Substitutions in a minibinder against Nosema thioredoxin-like protein 4A

Target, thioredoxin-like protein 4A from Nosema (possibly one domain of it): MYYNPLTTIDDINNVVSSNSNTLVIIRIGDISDPLTVSFDELLFRIKNKISKFVKIYFCENIPEVVKGLGLSSSCLLIFYNNHLLEFNIENEIQNYIDFLFEDEEMIEILEECYEVGRKGKKIVKINIK

Starting minibinder: MIKLEYKDEKEKAKEHIKALRFLLSPDDNGEPYFDQYPEEQKKNIKKRLKELAEEIEKVDPELAKEYKELLKELFKQN

Co-folded model of the target and the binder:
């Protein structure tokens, strides 16, 4: 069962700050983007494999967040101990995931996020096949 | 790398139909995935799905017919 939906930036800050030593995934999206449900489908499929070290929250588009992060689509934000993780994908840095990965790839990425965060680092390298 | 880039509005409408079919689908325990969202979120999703039906109608009436039949099924369960 997923937690209650987040609707404000204060909601995001509260859940991020209240979850220590675990990954926090914030799925940003509105149903008008089909990618929103695609992310939820992926997260539903893998939740039992990642529940030990990940908390998942759904969030609708919040104008300040969309504008502030330059979001053009539904995406995942991943935090660890109040730090928004960044992703190095083909030598480009972004602070969100707007790609659909296969189940096992996403699990591996989240395990790497956890290791990076535990070491106090902020950048996660993602290799695209 | 899978980024959803729609060739046109018709392809986007097809993706919306796939999304709605997933929401109607049961999990391993027989519970529809849509019912697993919190009640307040389900309310917002239903509202947005109704609005999308009108958008899809403007793009392709046959796809809209398929979408509306799925939407009717979703609302019957809720």
């Amino acid at each position: 069962m997923y937690y209650n939906p987040l609707t404000t930036i204060d909601d995001i800050n509260n859940v991020v700050s209240s979850n220590s030593n675990t990954l926090v995934i914030i799925r940003i999206g509105d149903i008008s983007d089909p990618l929103t449900v695609s992310f939820d489908e992926l997260l539903f499929r893998i939740k039992n494999k990642i529940s030990k070290f990940v908390k998942i929250y759904f969030c609708e588009n919040i104008p300040e967040v969309v504008k502030g992060l330059g979001l053009s689509s539904s995406c995942l934000l991943i935090f660890y101990n109040n730090h928004l993780l960044e992703f190095n994908i083909e030598n480009e840095i972004q602070n969100y995931i707007d790609f659909l990965f296969e189940d096992e790839e996403m699990i591996e990425i989240l395990e790497e996020c956890y290791e990076v965060g535990r070491k106090g680092k902020k950048i996660v390298k993602i290799n695209i096949k | 790398m899978i980024k959803l880039e729609y060739k046109d509005e018709k392809e986007k409408a097809k993706e919306h139909i796939k999304a709605l079919r997933f929401l109607l689908s049961p999990d391993d325990n027989g519970e529809p995935y849509f019912d697993q969202y919190p009640e307040e979120q389900k309310k917002n999703i239903k509202k947005r799905l109704k609005e999308l039906a009108e958008e899809i109608e403007k793009v392709d009436p046959e796809l809209a017919k398929e979408y509306k039949e799925l939407l009717k099924e979703l609302f019957k369960q809720n």

All structures and binding effects described here were computed rather than measured.

1. The first candidate carried Y6F in the binder's N-terminal loop, where the tyrosine rested against target P34. Predicted affinity was essentially unchanged, and the starting design remained the parent, the best design so far. Phenylalanine kept the P34 contact, which suggests that the hydroxyl added little.

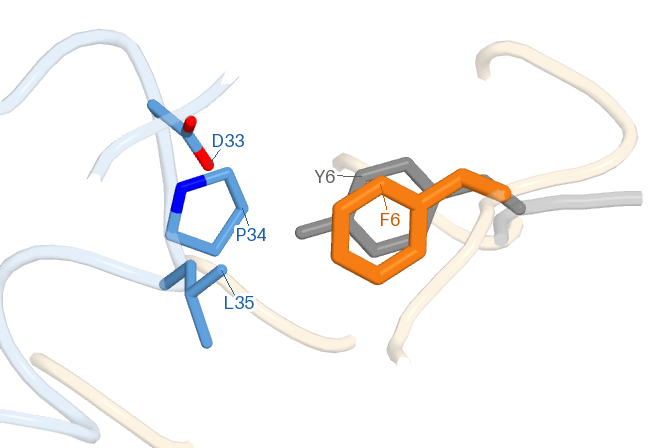
Y6F beside target D33, P34 and L35, with the old side chain in gray, the new one in orange and target residues in blue. Only one of the repeated predictions is pictured each time, with dashes for its possible hydrogen bonds; the description keeps to bonds found in a majority of the models.

2. I2L altered a residue in the same loop that formed a backbone-to-backbone hydrogen bond with target L100. The predicted effect was neutral, and the substitution was not kept. Leucine held no consistent contact with the target, so the hydrogen bond alone may have been worth little.

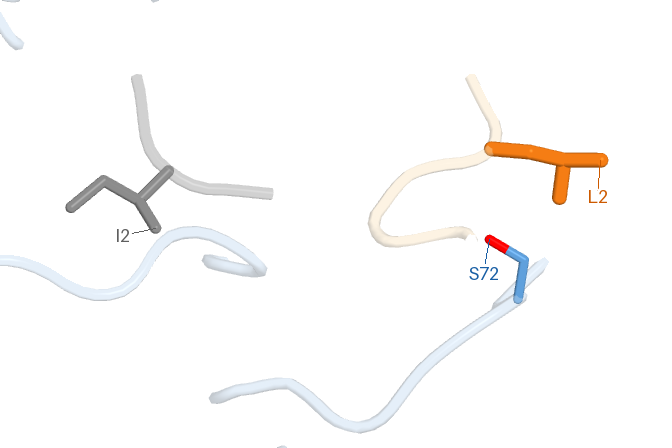
I2L near target S72, with the old binder superimposed on the new pose.

3. I2Y put an aromatic ring in place of that isoleucine, whose backbone paired with target L100. Predicted affinity was higher, and this candidate became the parent. Tyrosine preserved the hydrogen bond and also lay against L100. Its broad ring probably buried nonpolar surface that the isoleucine had left uncovered.

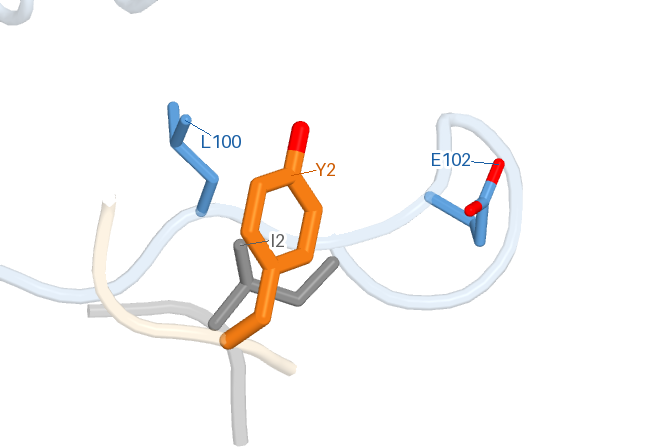
I2Y with target L100 and E102.

4. H16F changed a histidine in binder helix 1 that touched target S32 and P34. The substitution was predicted to destabilize the complex and was dropped. Phenylalanine touched the same residues, while a hydrogen bond between binder N44 and target E60 disappeared elsewhere. The local contacts did not explain the result, although a ring unable to form hydrogen bonds may suit this partly polar loop less well.

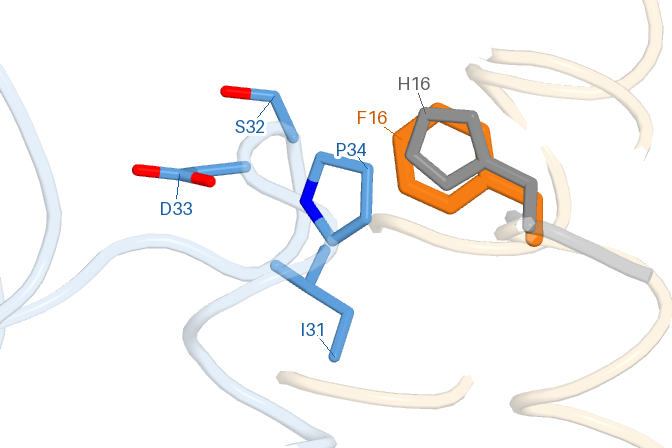
H16F beside target I31, S32, D33 and P34.

5. F22R introduced a positive charge into helix 1, where phenylalanine had leaned on target V37, E41 and F44. It was predicted to be tolerated, with no advantage over the parent, which stayed. Arginine formed a salt bridge with target E41 and a hydrogen bond to S38, and binder Y33 reached target E41 and R45. These gains may have offset the lost nonpolar contacts and the hydrogen bonds that binder M1 and N44 gave up.

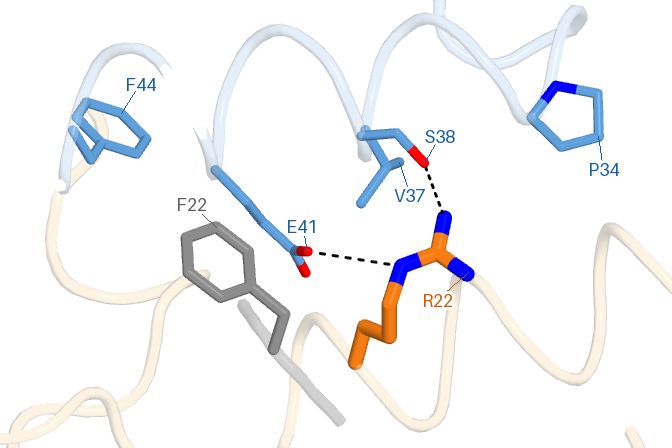
F22R among target P34, V37, S38, E41 and F44.

6. E15D shortened an acidic side chain in helix 1 that lay against target P34. The predicted effect was negative, so glutamate was retained. Aspartate still reached P34, but binder Y2 no longer rested on target L100. With one methylene fewer, aspartate offers less nonpolar surface to a proline and is less favorable in a helix; either could have mattered.

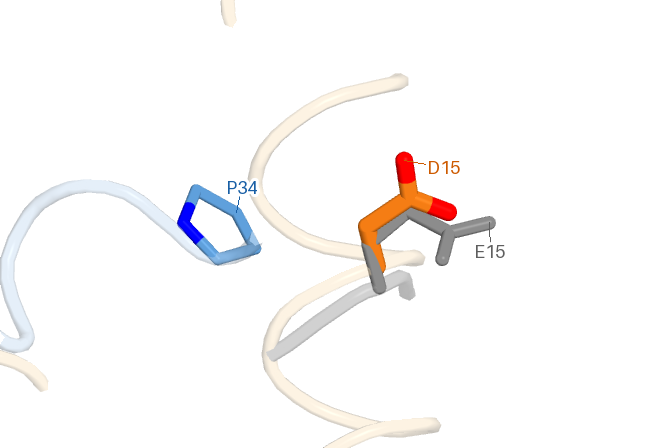
E15D next to target P34.

7. Q41V replaced a glutamine in binder helix 2 that touched target P5. Predicted affinity was much higher, and the new parent carried I2Y/Q41V. Valine contacted both P5 and F58 of the target. Elsewhere, binder M1 gained target I89 and binder E40 gained target N4, while binder L52 left target I31 and S32. A compact hydrocarbon probably suited the proline and phenyl rings better than a flexible polar amide, which is costly to strip of water.

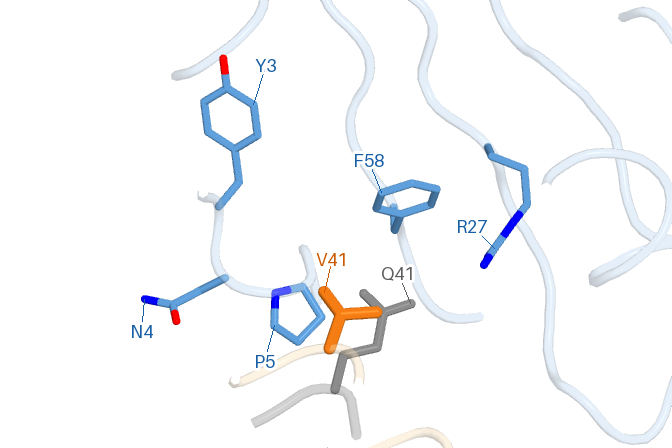
Q41V with target Y3, N4, P5, R27 and F58.

8. I45M, one turn farther along helix 2, exchanged the isoleucine that met target I31. Predicted affinity stayed about level, and the parent was kept. Methionine made the same contact, suggesting that this spot accepted a flexible nonpolar side chain as readily as a branched one.

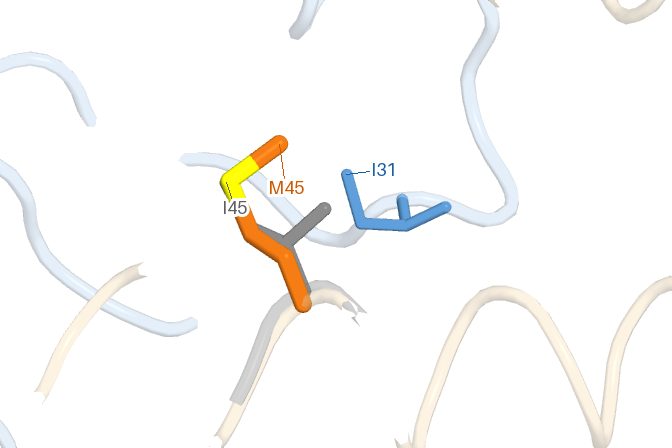
I45M against target I31.

9. N44A removed an amide in helix 2 that hydrogen-bonded to target E60. The change was predicted to be tolerated but brought no gain and was not adopted. Alanine only grazed target P5 and E60. The hydrogen bond may have contributed little because water could replace it, or alanine's preference for helices may have compensated.

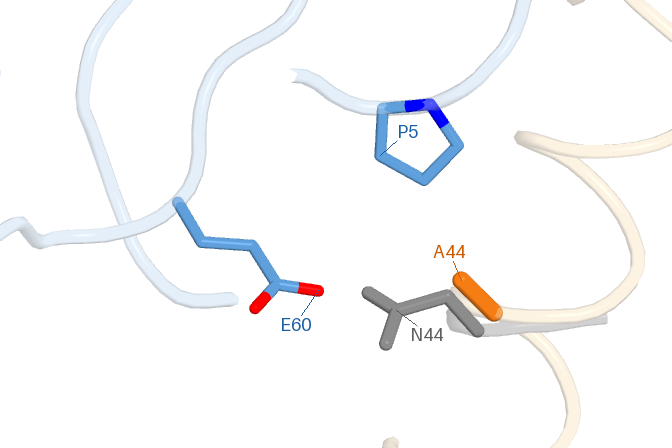
N44A near target P5 and E60.

10. Y2L substituted the binder tyrosine that lay against target L100 and shared a backbone hydrogen bond with it. This was predicted to be severely damaging, and tyrosine stayed. Leucine merely brushed target F99 and L100, the hydrogen bond was gone, and binder M1 lost target I89. As in candidate 2, leucine failed to engage this loop, but here it displaced a ring that had apparently helped to anchor the binder's N terminus.

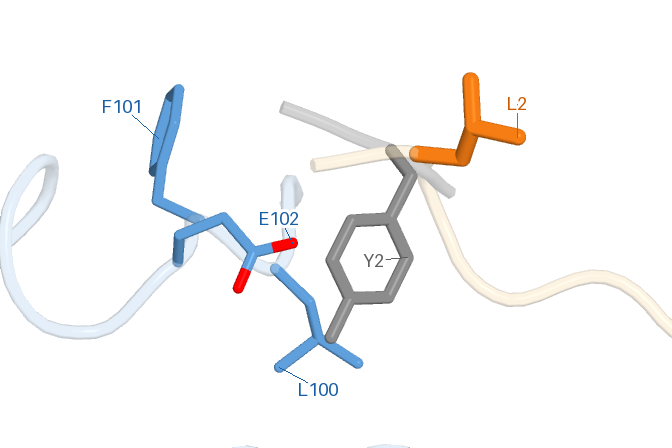
Y2L beside target L100, F101 and E102.

11. K3Y changed the neighboring lysine, which formed a salt bridge with target D98 and touched F99. The predicted effect was negligible, leaving the parent in place. Tyrosine kept the F99 contact without the salt bridge. Either the charge pair was of modest value or the ring made up for it.

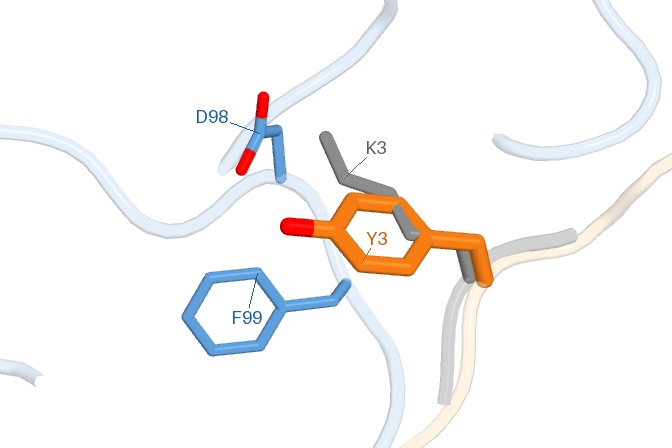
K3Y with target D98 and F99.

12. F22D placed an acid in helix 1, where the parent's phenylalanine contacted target E41 and F44. Predicted affinity was lower, and the candidate was set aside. Aspartate lost the F44 contact and brought its negative charge close to target E41, although binder L23 and Y33 made new contacts with that glutamate. Since arginine had been tolerated here, charge repulsion was a likelier cause than loss of the ring alone.

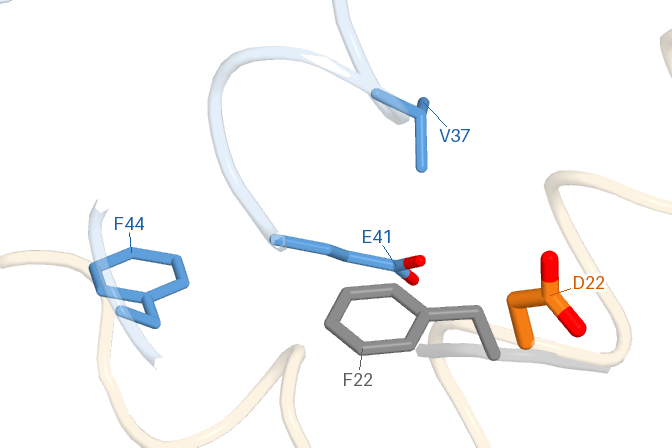
F22D near target V37, E41 and F44.

13. P38S altered the loop leading into binder helix 2, where proline nestled against target Y2, Y3 and F58. It was predicted to destabilize the complex strongly and was discarded. Serine hydrogen-bonded to the backbone of target Y3, but the proline's ring contacts vanished, as did those of binder V41 with target F58 and binder E40 with target N4. Proline probably supplied both a nonpolar surface and a rigid backbone that positioned the start of the helix.

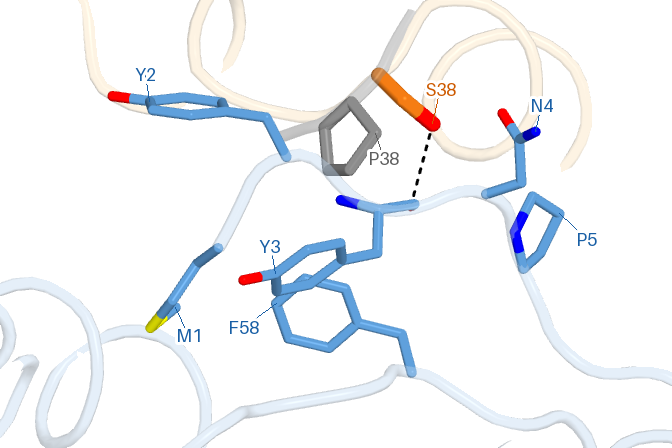
P38S with target M1, Y2, Y3, N4, P5 and F58.

14. L23S put a small polar residue in helix 1 in place of the leucine touching target V37. The predicted effect was strongly negative, so leucine remained. Serine made no lasting target contact. Binder K12 also lost its hydrogen bond to the backbone of target S32, and binder Y37 lost side-chain packing with target D40 while gaining Y3. The spread of these changes suggested that leucine both covered V37 and helped to seat the surrounding binder surface.

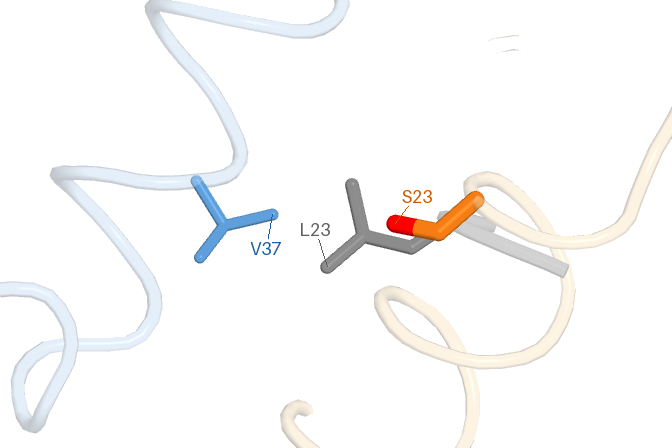
L23S opposite target V37.

15. Q36Y changed a glutamine in the loop between binder helices 1 and 2 that touched target F44 and hydrogen-bonded to K47. The substitution was predicted to be advantageous, and the parent became I2Y/Q36Y/Q41V. Tyrosine gave up the hydrogen bond and lay against both F44 and K47, while binder E40 gained contact with target Y2. Covering the phenyl ring and the lysine's hydrocarbon chain was probably worth more than the polar link. The contact between binder M1 and target I89 was lost here too, so it appeared dispensable.

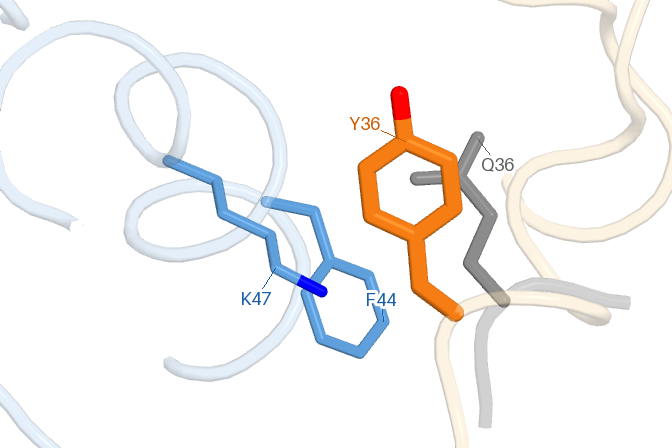
Q36Y with target F44 and K47.

16. Y2I restored the starting residue at binder position 2, where tyrosine now touched target L100 and F101 and hydrogen-bonded to L100 through its backbone. Predicted affinity was lower, and the parent was retained. Isoleucine only skimmed target F99 and did not keep the hydrogen bond. Binder M1 lost its backbone hydrogen bond to target E105, and binder L4 and E40 lost contact with target P34 and Y2, respectively. The ring thus seemed still to steady the N-terminal loop in this later design.

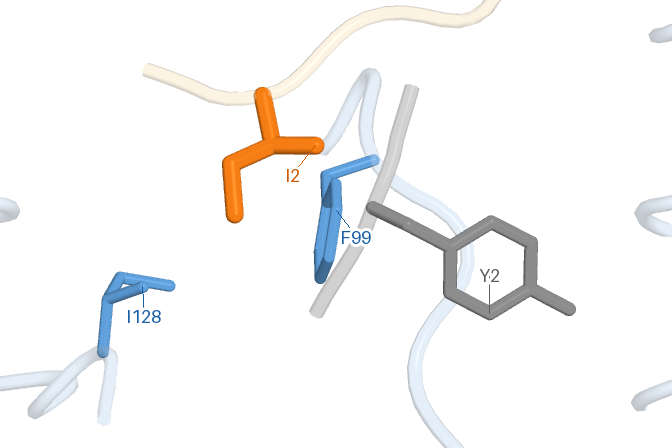
Y2I near target F99 and I128, with the old binder superimposed on the new pose.

The best design overall carried I2Y/Q36Y/Q41V. Its predicted affinity was much higher than that of the starting design, and its interface was modelled with confidence.

Final minibinder: MYKLEYKDEKEKAKEHIKALRFLLSPDDNGEPYFDYYPEEVKKNIKKRLKELAEEIEKVDPELAKEYKELLKELFKQN

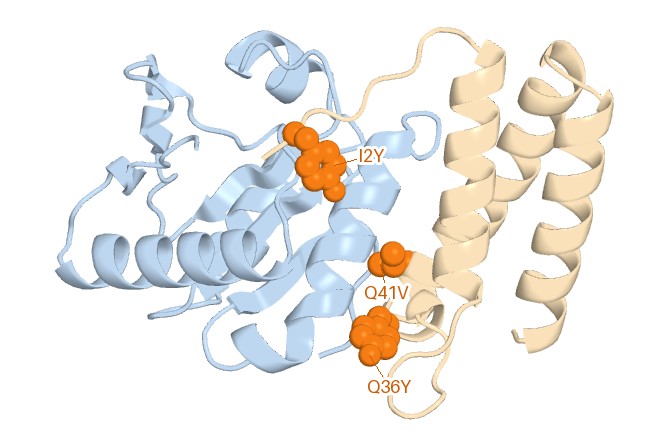
The final complex, with the target in pale blue, the binder in pale orange and side chains that differ from the start as orange spheres.

Against this target, the predictions favored well-fitted nonpolar contacts over added polar ones. Binder position 2 did best with tyrosine against target L100 and F101, and worse with leucine or isoleucine. The patch formed by target Y3, P5 and F58 favored proline at binder position 38 and valine at 41. Target V37 favored leucine at binder position 23, and target F44 and K47 favored tyrosine at 36. Near target P34, glutamate at binder position 15 was preferred to aspartate, and histidine at 16 to phenylalanine, perhaps because histidine could hydrogen-bond to the backbone of target S32, as it did in the final model.

There was more latitude at binder positions 3, 6, 44 and 45, and position 22 accepted phenylalanine or arginine. The predictions argued against placing an acid beside target E41, and most strongly against giving up binder Y2 for leucine, or P38 or L23 for serine.